# Replacements in a minibinder against a DUF1722 protein

The target is a DUF1722 domain-containing protein from Enterococcus.

Target sequence: MNVFAKRQQEWASLKYLVLSKSQQDYRGIRTLFSDNGWDERKEQQFRAYLQHAWSQPITKGNALNAYQHVWGYFKRKATEEEKRKYEELSNDFTLEQDEILPFLKELTLKYQEQYLLNARLLFPKEEE

Starting binder sequence: QLEPLNEAETAFAMRIREAYFEQGLETPDELSDLVRDSLKEANGGEVDEHLAERILQFLRKRV

Co-folded model of the target and the binder:
């Protein structure tokens, strides 16, 4: 697997976690991947964007935005009950009582969304 | 996991990717809509949902 493909795979796993912390860094990284080239400059910029994003707290607004992106994977196939539940959970959402995350994890498994199974926002990796 | 795209399908998908970024689109919903709209335009108003899903499988990790 070439370097660009490895970085795309890494970005795919991180993008919604980055979005929950920093829309600016999310957009910056998207731009790095907008063409098919990868070099040392992009590598340094990618790491700098990630480092900045990791220093940011998750905010309610950014978390809701990231969840809305993930919800987009299910909107066409979700039942009316699931759509209603997402709306209710979104209206009641707080960072201290996050009922959206477990619901989106449940939908990911139910609908077998392979891409989202590797998303660190939904399925975080333990350090160590 | 769906069957990989052939060479012509891949080229079509990559043009959709280019349009996605050129239009400033950011969400999975917008990507899904763009894929389906592009297929509709190319195929005289019909959308092959299986092909759409195969294209989305290819693009989701490339946007």
């Amino acid at each position: 697997m070439n370097v660009f493909a490895k970085r795309q795979q890494e970005w795919a796993s991180l993008k919604y976690l980055v979005l929950s912390k920093s829309q600016q860094d999310y957009r910056g990284i998207r731009t790095l991947f907008s063409d098919n080239g990868w070099d040392e400059r992009k590598e340094q910029q990618f790491r700098a964007y990630l480092q900045h994003a990791w220093s940011q707290p998750i905010t309610k607004g950014n978390a809701l935005n990231a969840y809305q992106h993930v919800w987009g994977y299910f909107k066409r196939k979700a039942t009316e009950e699931e759509k209603r539940k997402y709306e209710e959970l979104s209206n009641d959402f707080t960072l201290e009582q996050d009922e959206i995350l477990p619901f989106l994890k449940e939908l990911t498994l139910k609908y077998q969304e392979q891409y989202l199974l590797n998303a660190r926002l939904l399925f975080p990796k333990e350090e160590e | 996991q769906l069957e990989p795209l052939n060479e012509a399908e891949t080229a079509f998908a990559m043009r959709i990717r280019e349009a996605y970024f050129e239009q400033g689109l950011e969400t999975p919903d917008e990507l899904s809509d763009l894929v389906r709209d592009s297929l509709k335009e190319a195929n005289g108003g019909e959308v092959d949902e299986h092909l759409a899903e195969r294209i989305l499988q290819f693009l989701r990790k490339r946007v």

All structures and binding outcomes here are computed, not measured.

## Round 1: R60Y

Binding after R60Y is predicted to be stronger. In binder helix 3, R60 lies against target Y73 and Y115 and forms a salt bridge with target E113. Tyrosine keeps both aromatic neighbours but gives up the bridge and a backbone hydrogen bond to Y115, while binder E53 pairs with target K77. A ring may suit this aromatic patch better than a flexible, charged chain. The variant becomes the current lead.

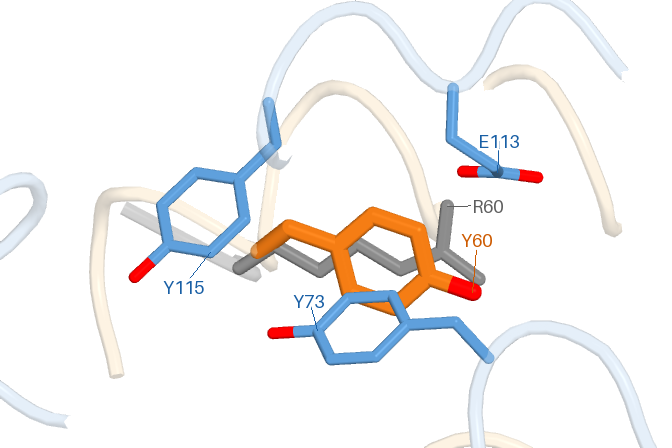
R60Y beside target Y73, E113 and Y115, with the old side chain gray, the new one orange and target residues blue. Each close-up shows one of several predicted models, with close polar atoms joined by dashes; a bond that most other predictions lack is treated as absent in the text.

## Round 2: R36Y

After R36Y, the predicted affinity is far lower. R36, in binder helix 2, touches target R76 despite their shared positive charge. The variant cannot be placed reliably on the target, so contacts cannot explain the drop. The current lead stays.

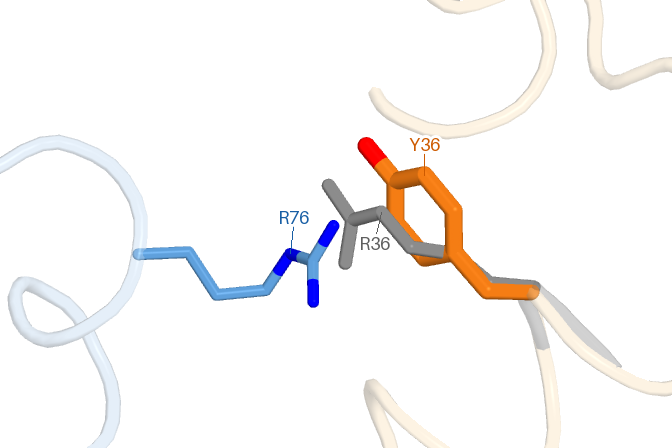
R36Y laid onto the earlier design's pose, near target R76.

## Round 3: E26A

With E26A, predicted binding deteriorates relative to the current lead. The binder's loop residue E26 rests against target R27 and R30 and forms a salt bridge with R27. Alanine retains only the backbone hydrogen bond to target Y26, probably because it is too short to reach the arginines. E26 is kept.

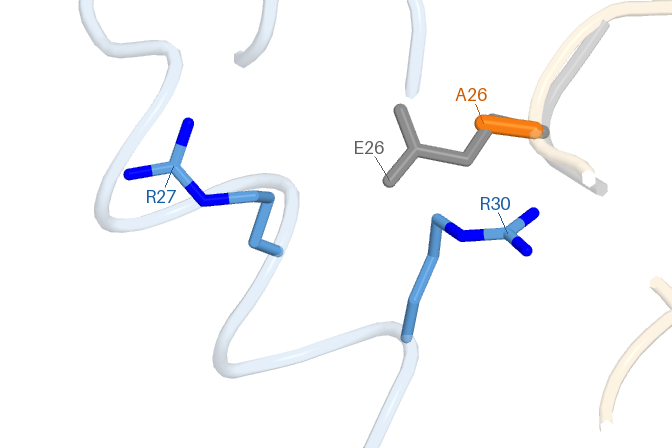
E26A with target R27 and R30.

## Round 4: E26M

E26M makes modelled binding no different to speak of. Methionine loses the salt bridge but preserves contact with target R27 and R30 and also leans on target Y26, while binder R17 gains a hydrogen bond to target N36. Read alongside alanine, this suggests that a long side chain's packing can stand in for charge. The current lead is unchanged.

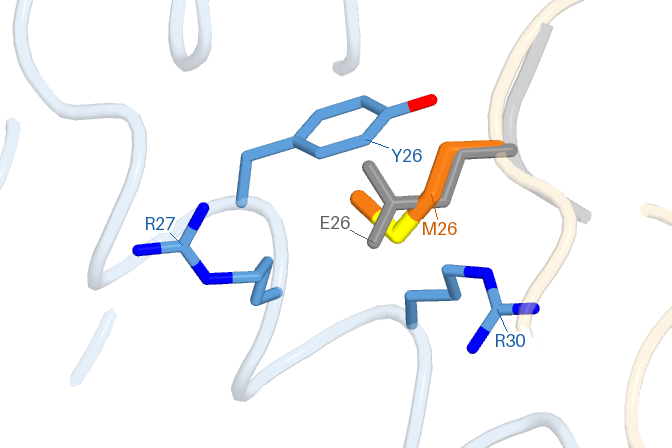
E26M with target Y26, R27 and R30.

## Round 5: K61Y

For the K61Y variant, binding is expected to improve. In binder helix 3, lysine contacts only target Y115, whereas tyrosine also reaches target Q9 and A12. Binder Y60 gains backbone hydrogen bonds to target K15 and Y115, although binder E53 and R62 lose their contacts with target K77 and Q8, respectively. The broader side chain plausibly covers this surface better. K61Y joins R60Y in the current lead.

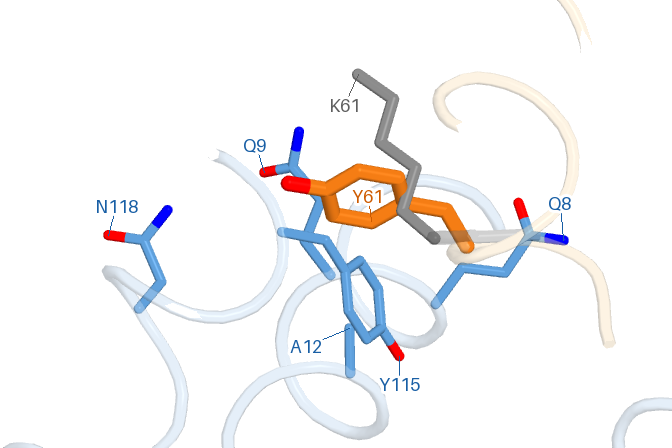
K61Y with target Q8, Q9, A12, Y115 and N118.

## Round 6: V63A

Computed binding after V63A is about the same. The binder's terminal valine only grazes target W11 and K15, and alanine is similarly marginal beside target K15 and R30. There seems to be little packing to lose, and V63 stays.

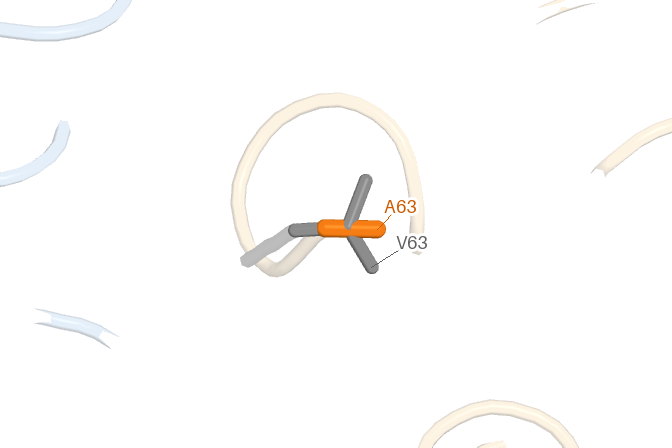
V63A, with no target residue close enough to be drawn.

## Round 7: V63F

After V63F, the predicted affinity is essentially the same. Binder F63 makes a backbone hydrogen bond to target K15 as binder Y60 loses its own. The ring finds no new packing, suggesting that size matters little at this terminus. The replacement is not kept.

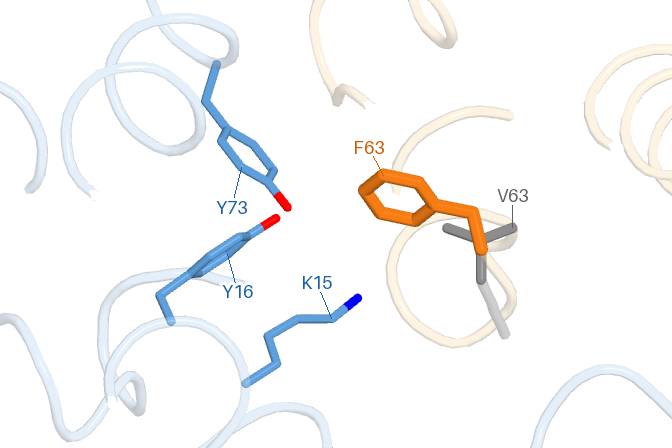
V63F with target K15, Y16 and Y73.

## Round 8: S32W

With S32W, modelled binding remains close to that of the current lead. Serine, in binder helix 2, hardly reaches target R76. Tryptophan lies against it, and binder E53 and Y60 also engage it, but binder R36 loses touch with it. These changes may offset each other, and S32 stays.

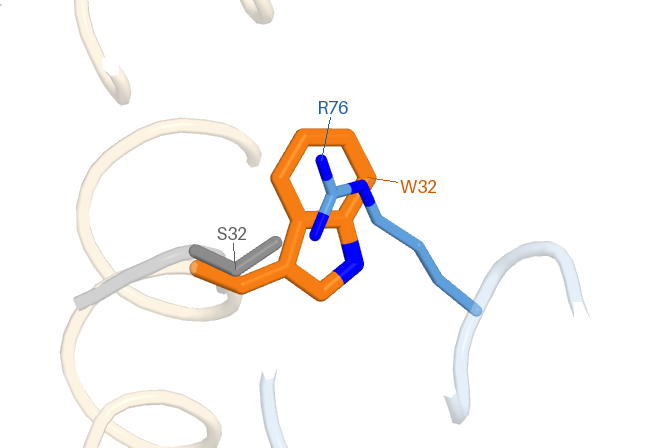
S32W with target R76.

## Round 9: R36E

R36E makes little difference to predicted binding. Glutamate turns the like-charge encounter with target R76 into a salt bridge, while binder Y61 loses contact with target Q9. The charge reversal looks favourable, and the contacts do not clearly explain the lack of gain. The current lead stands.

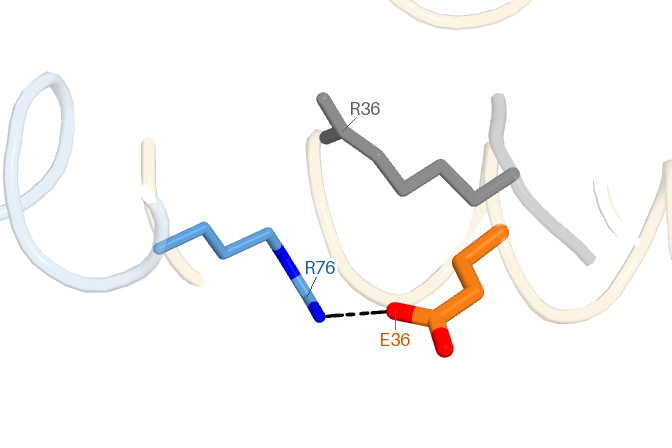
R36E with target R76.

## Round 10: T27I

For the T27I variant, binding is expected to deteriorate. Threonine in the binder's loop sits against target H69, which isoleucine only brushes. The larger, nonpolar side chain may fit this spot less well, so T27 is retained.

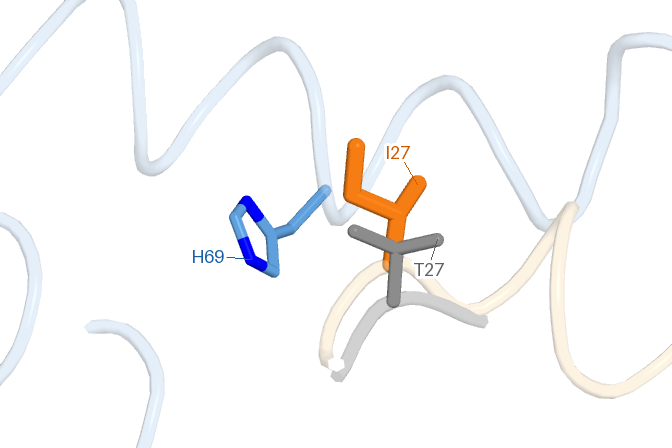
T27I with target H69.

## Round 11: Y60Q

Binding after Y60Q is predicted to be weaker. Glutamine holds on to target Y115 but loses the packing with target Y73 and the backbone hydrogen bond to target K15. Binder Q57 also loses its hydrogen bond to target E113. This fits a preference for a ring here, and Y60 stays.

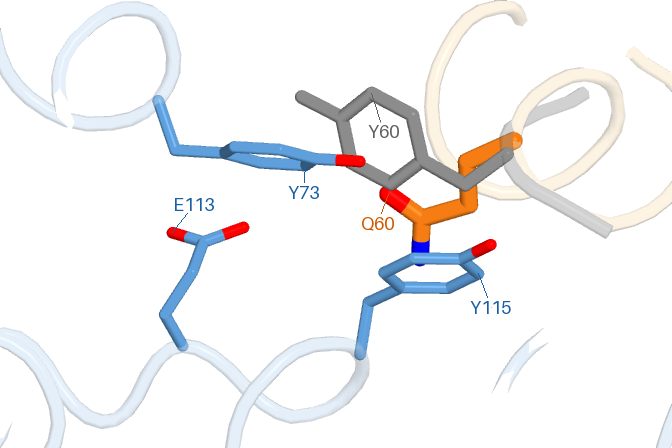
Y60Q with target Y73, E113 and Y115.

## Round 12: D29W

After D29W, the computed affinity is lower. Aspartate, in binder helix 2, forms a salt bridge with target K75. Tryptophan instead spreads across target Q68, G72 and K75, but the wider contact apparently fails to repay the lost charge pairing. D29 is kept.

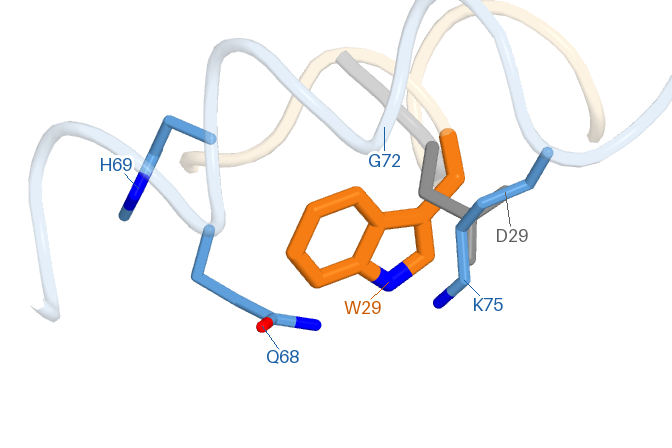
D29W with target Q68, H69, G72 and K75.

## Round 13: Y60M

With Y60M, predicted binding deteriorates sharply relative to the current lead. Methionine still touches target Y73 and Y115, but the backbone bond to target K15 disappears, as does the bond from binder Q57 to target E113. A flexible chain may be a poor substitute for a flat ring, though the contacts do not explain why it fares worse than glutamine. Y60 remains.

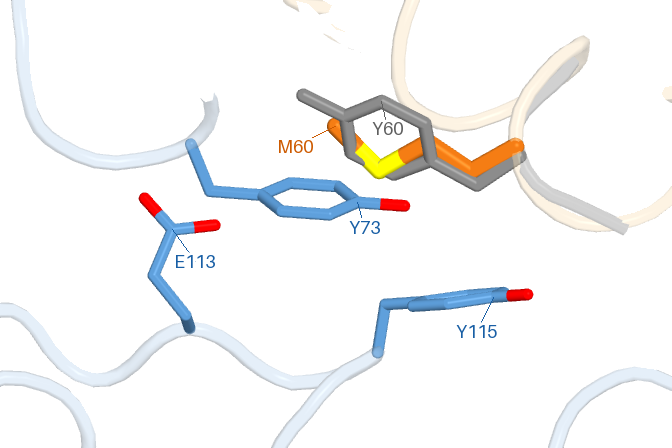
Y60M with target Y73, E113 and Y115.

## Round 14: Y61F

Y61F leaves modelled binding much the same. Phenylalanine stays against target Y115 while losing target Q9 and A12. The benefit at binder position 61 therefore seems to come from the ring more than from the hydroxyl or those extra contacts. The current lead keeps Y61.

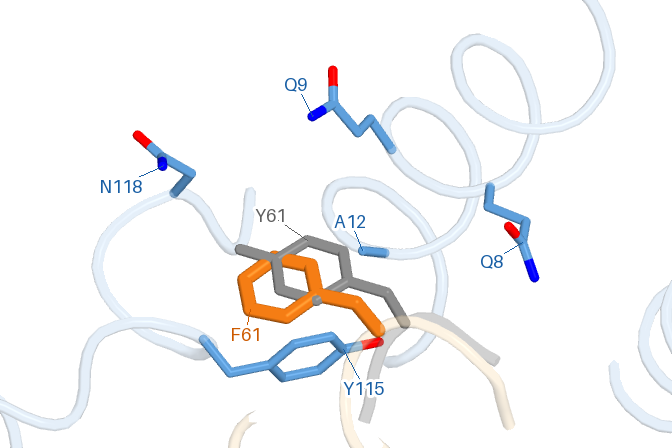
Y61F with target Q8, Q9, A12, Y115 and N118.

## Round 15: S32K

For the S32K variant, binding is expected to weaken. Unlike serine, lysine lies along target R76 and hydrogen-bonds to the backbone of target G72 and Y73. Meanwhile, binder R36 loses its packing with R76, and binder Y60 its backbone bond to target Y115. Those losses, or the added positive charge near R76, may outweigh the new bonds. S32 is retained.

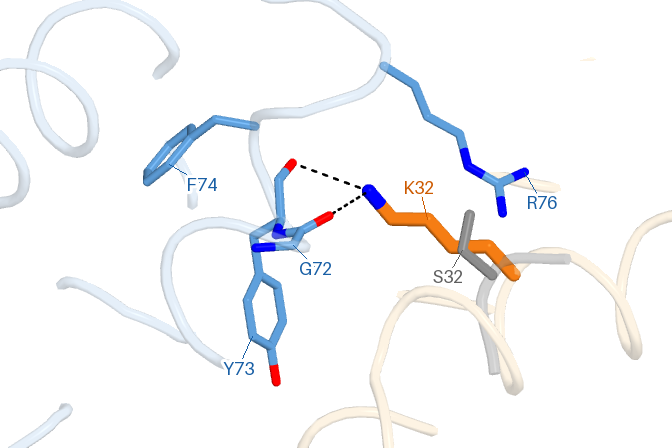
S32K with target G72, Y73, F74 and R76.

## Round 16: R36Y

Binding after R36Y is predicted to be stronger. Tyrosine rests against target R76 without arginine's like charge, an arrangement that could allow a cation–π interaction. Binder S32 gains a hydrogen bond to R76, and binder D29 settles against target K75. The variant becomes the current lead.

The same replacement fares far worse in round 2, where the binder differs only in lacking K61Y. Perhaps binder Y61 steadies the pose enough for Y36 to help.

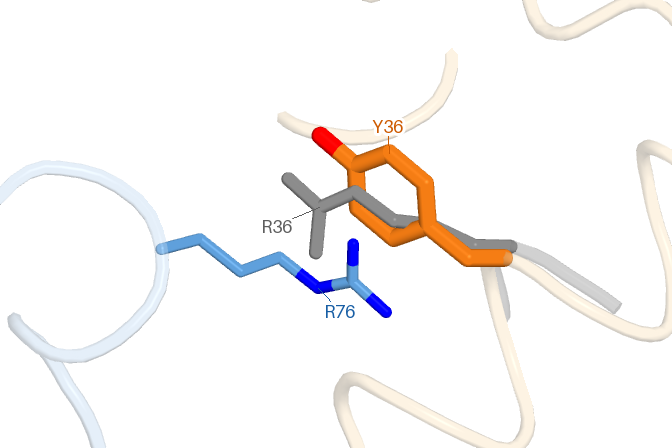
R36Y with target R76.

## Round 17: R62Q

After R62Q, the predicted affinity is about the same. In binder helix 3, arginine skims target Q8, whereas glutamine hydrogen-bonds to it. Binder D33 also pairs with target K75, and binder Q57 bonds to the backbone of target Y115. Such polar contacts may do little more than replace bonds to water. The replacement is not carried forward.

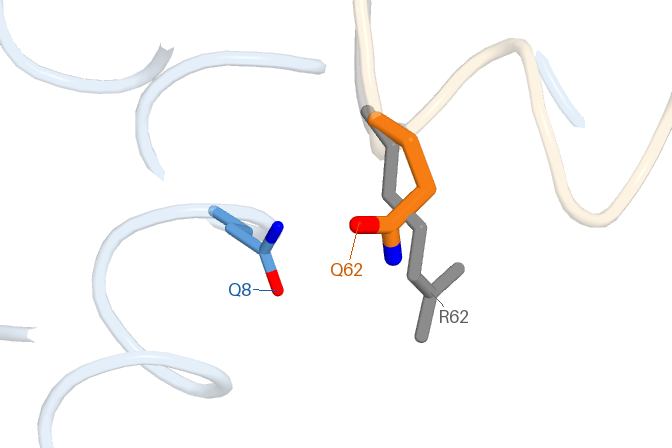
R62Q with target Q8.

## Final design: R36Y+R60Y+K61Y

The best design overall is R36Y+R60Y+K61Y. It is predicted to bind far better than the starting binder, and its interface is modelled with confidence.

Final sequence: QLEPLNEAETAFAMRIREAYFEQGLETPDELSDLVYDSLKEANGGEVDEHLAERILQFLYYRV

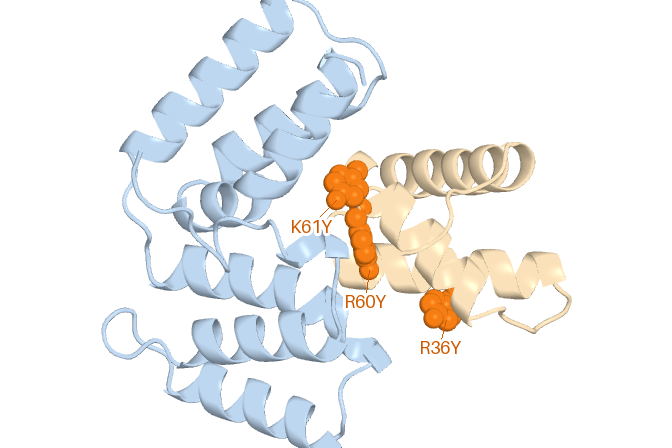
The final complex, with the target pale blue, the binder pale orange and the side chains that differ from the start as orange spheres.

## What this target wants from a binder

The predictions favour aromatic side chains in binder helix 3: tyrosine at 60 against target Y73 and Y115, and tyrosine or phenylalanine at 61 against Y115. They also favour tyrosine at binder position 36 beside target R76, though only with Y61 already present.

In the binder's loop, they favour a long side chain at 26, glutamate or methionine, along target R27 and R30, and threonine at 27 against target H69. Aspartate at binder position 29 suits target K75. Binder R17, F21, L25 and P28 also contact the target, but their preferences are untested. Binder positions 62 and 63 tolerate the replacements tried, without gain.

The predictions argue against glutamine or methionine at binder position 60, alanine at 26, isoleucine at 27, tryptophan at 29 and lysine at 32. They reward well-placed rings more reliably than extra contacts alone, and a replacement can be worth revisiting once the binder has changed elsewhere.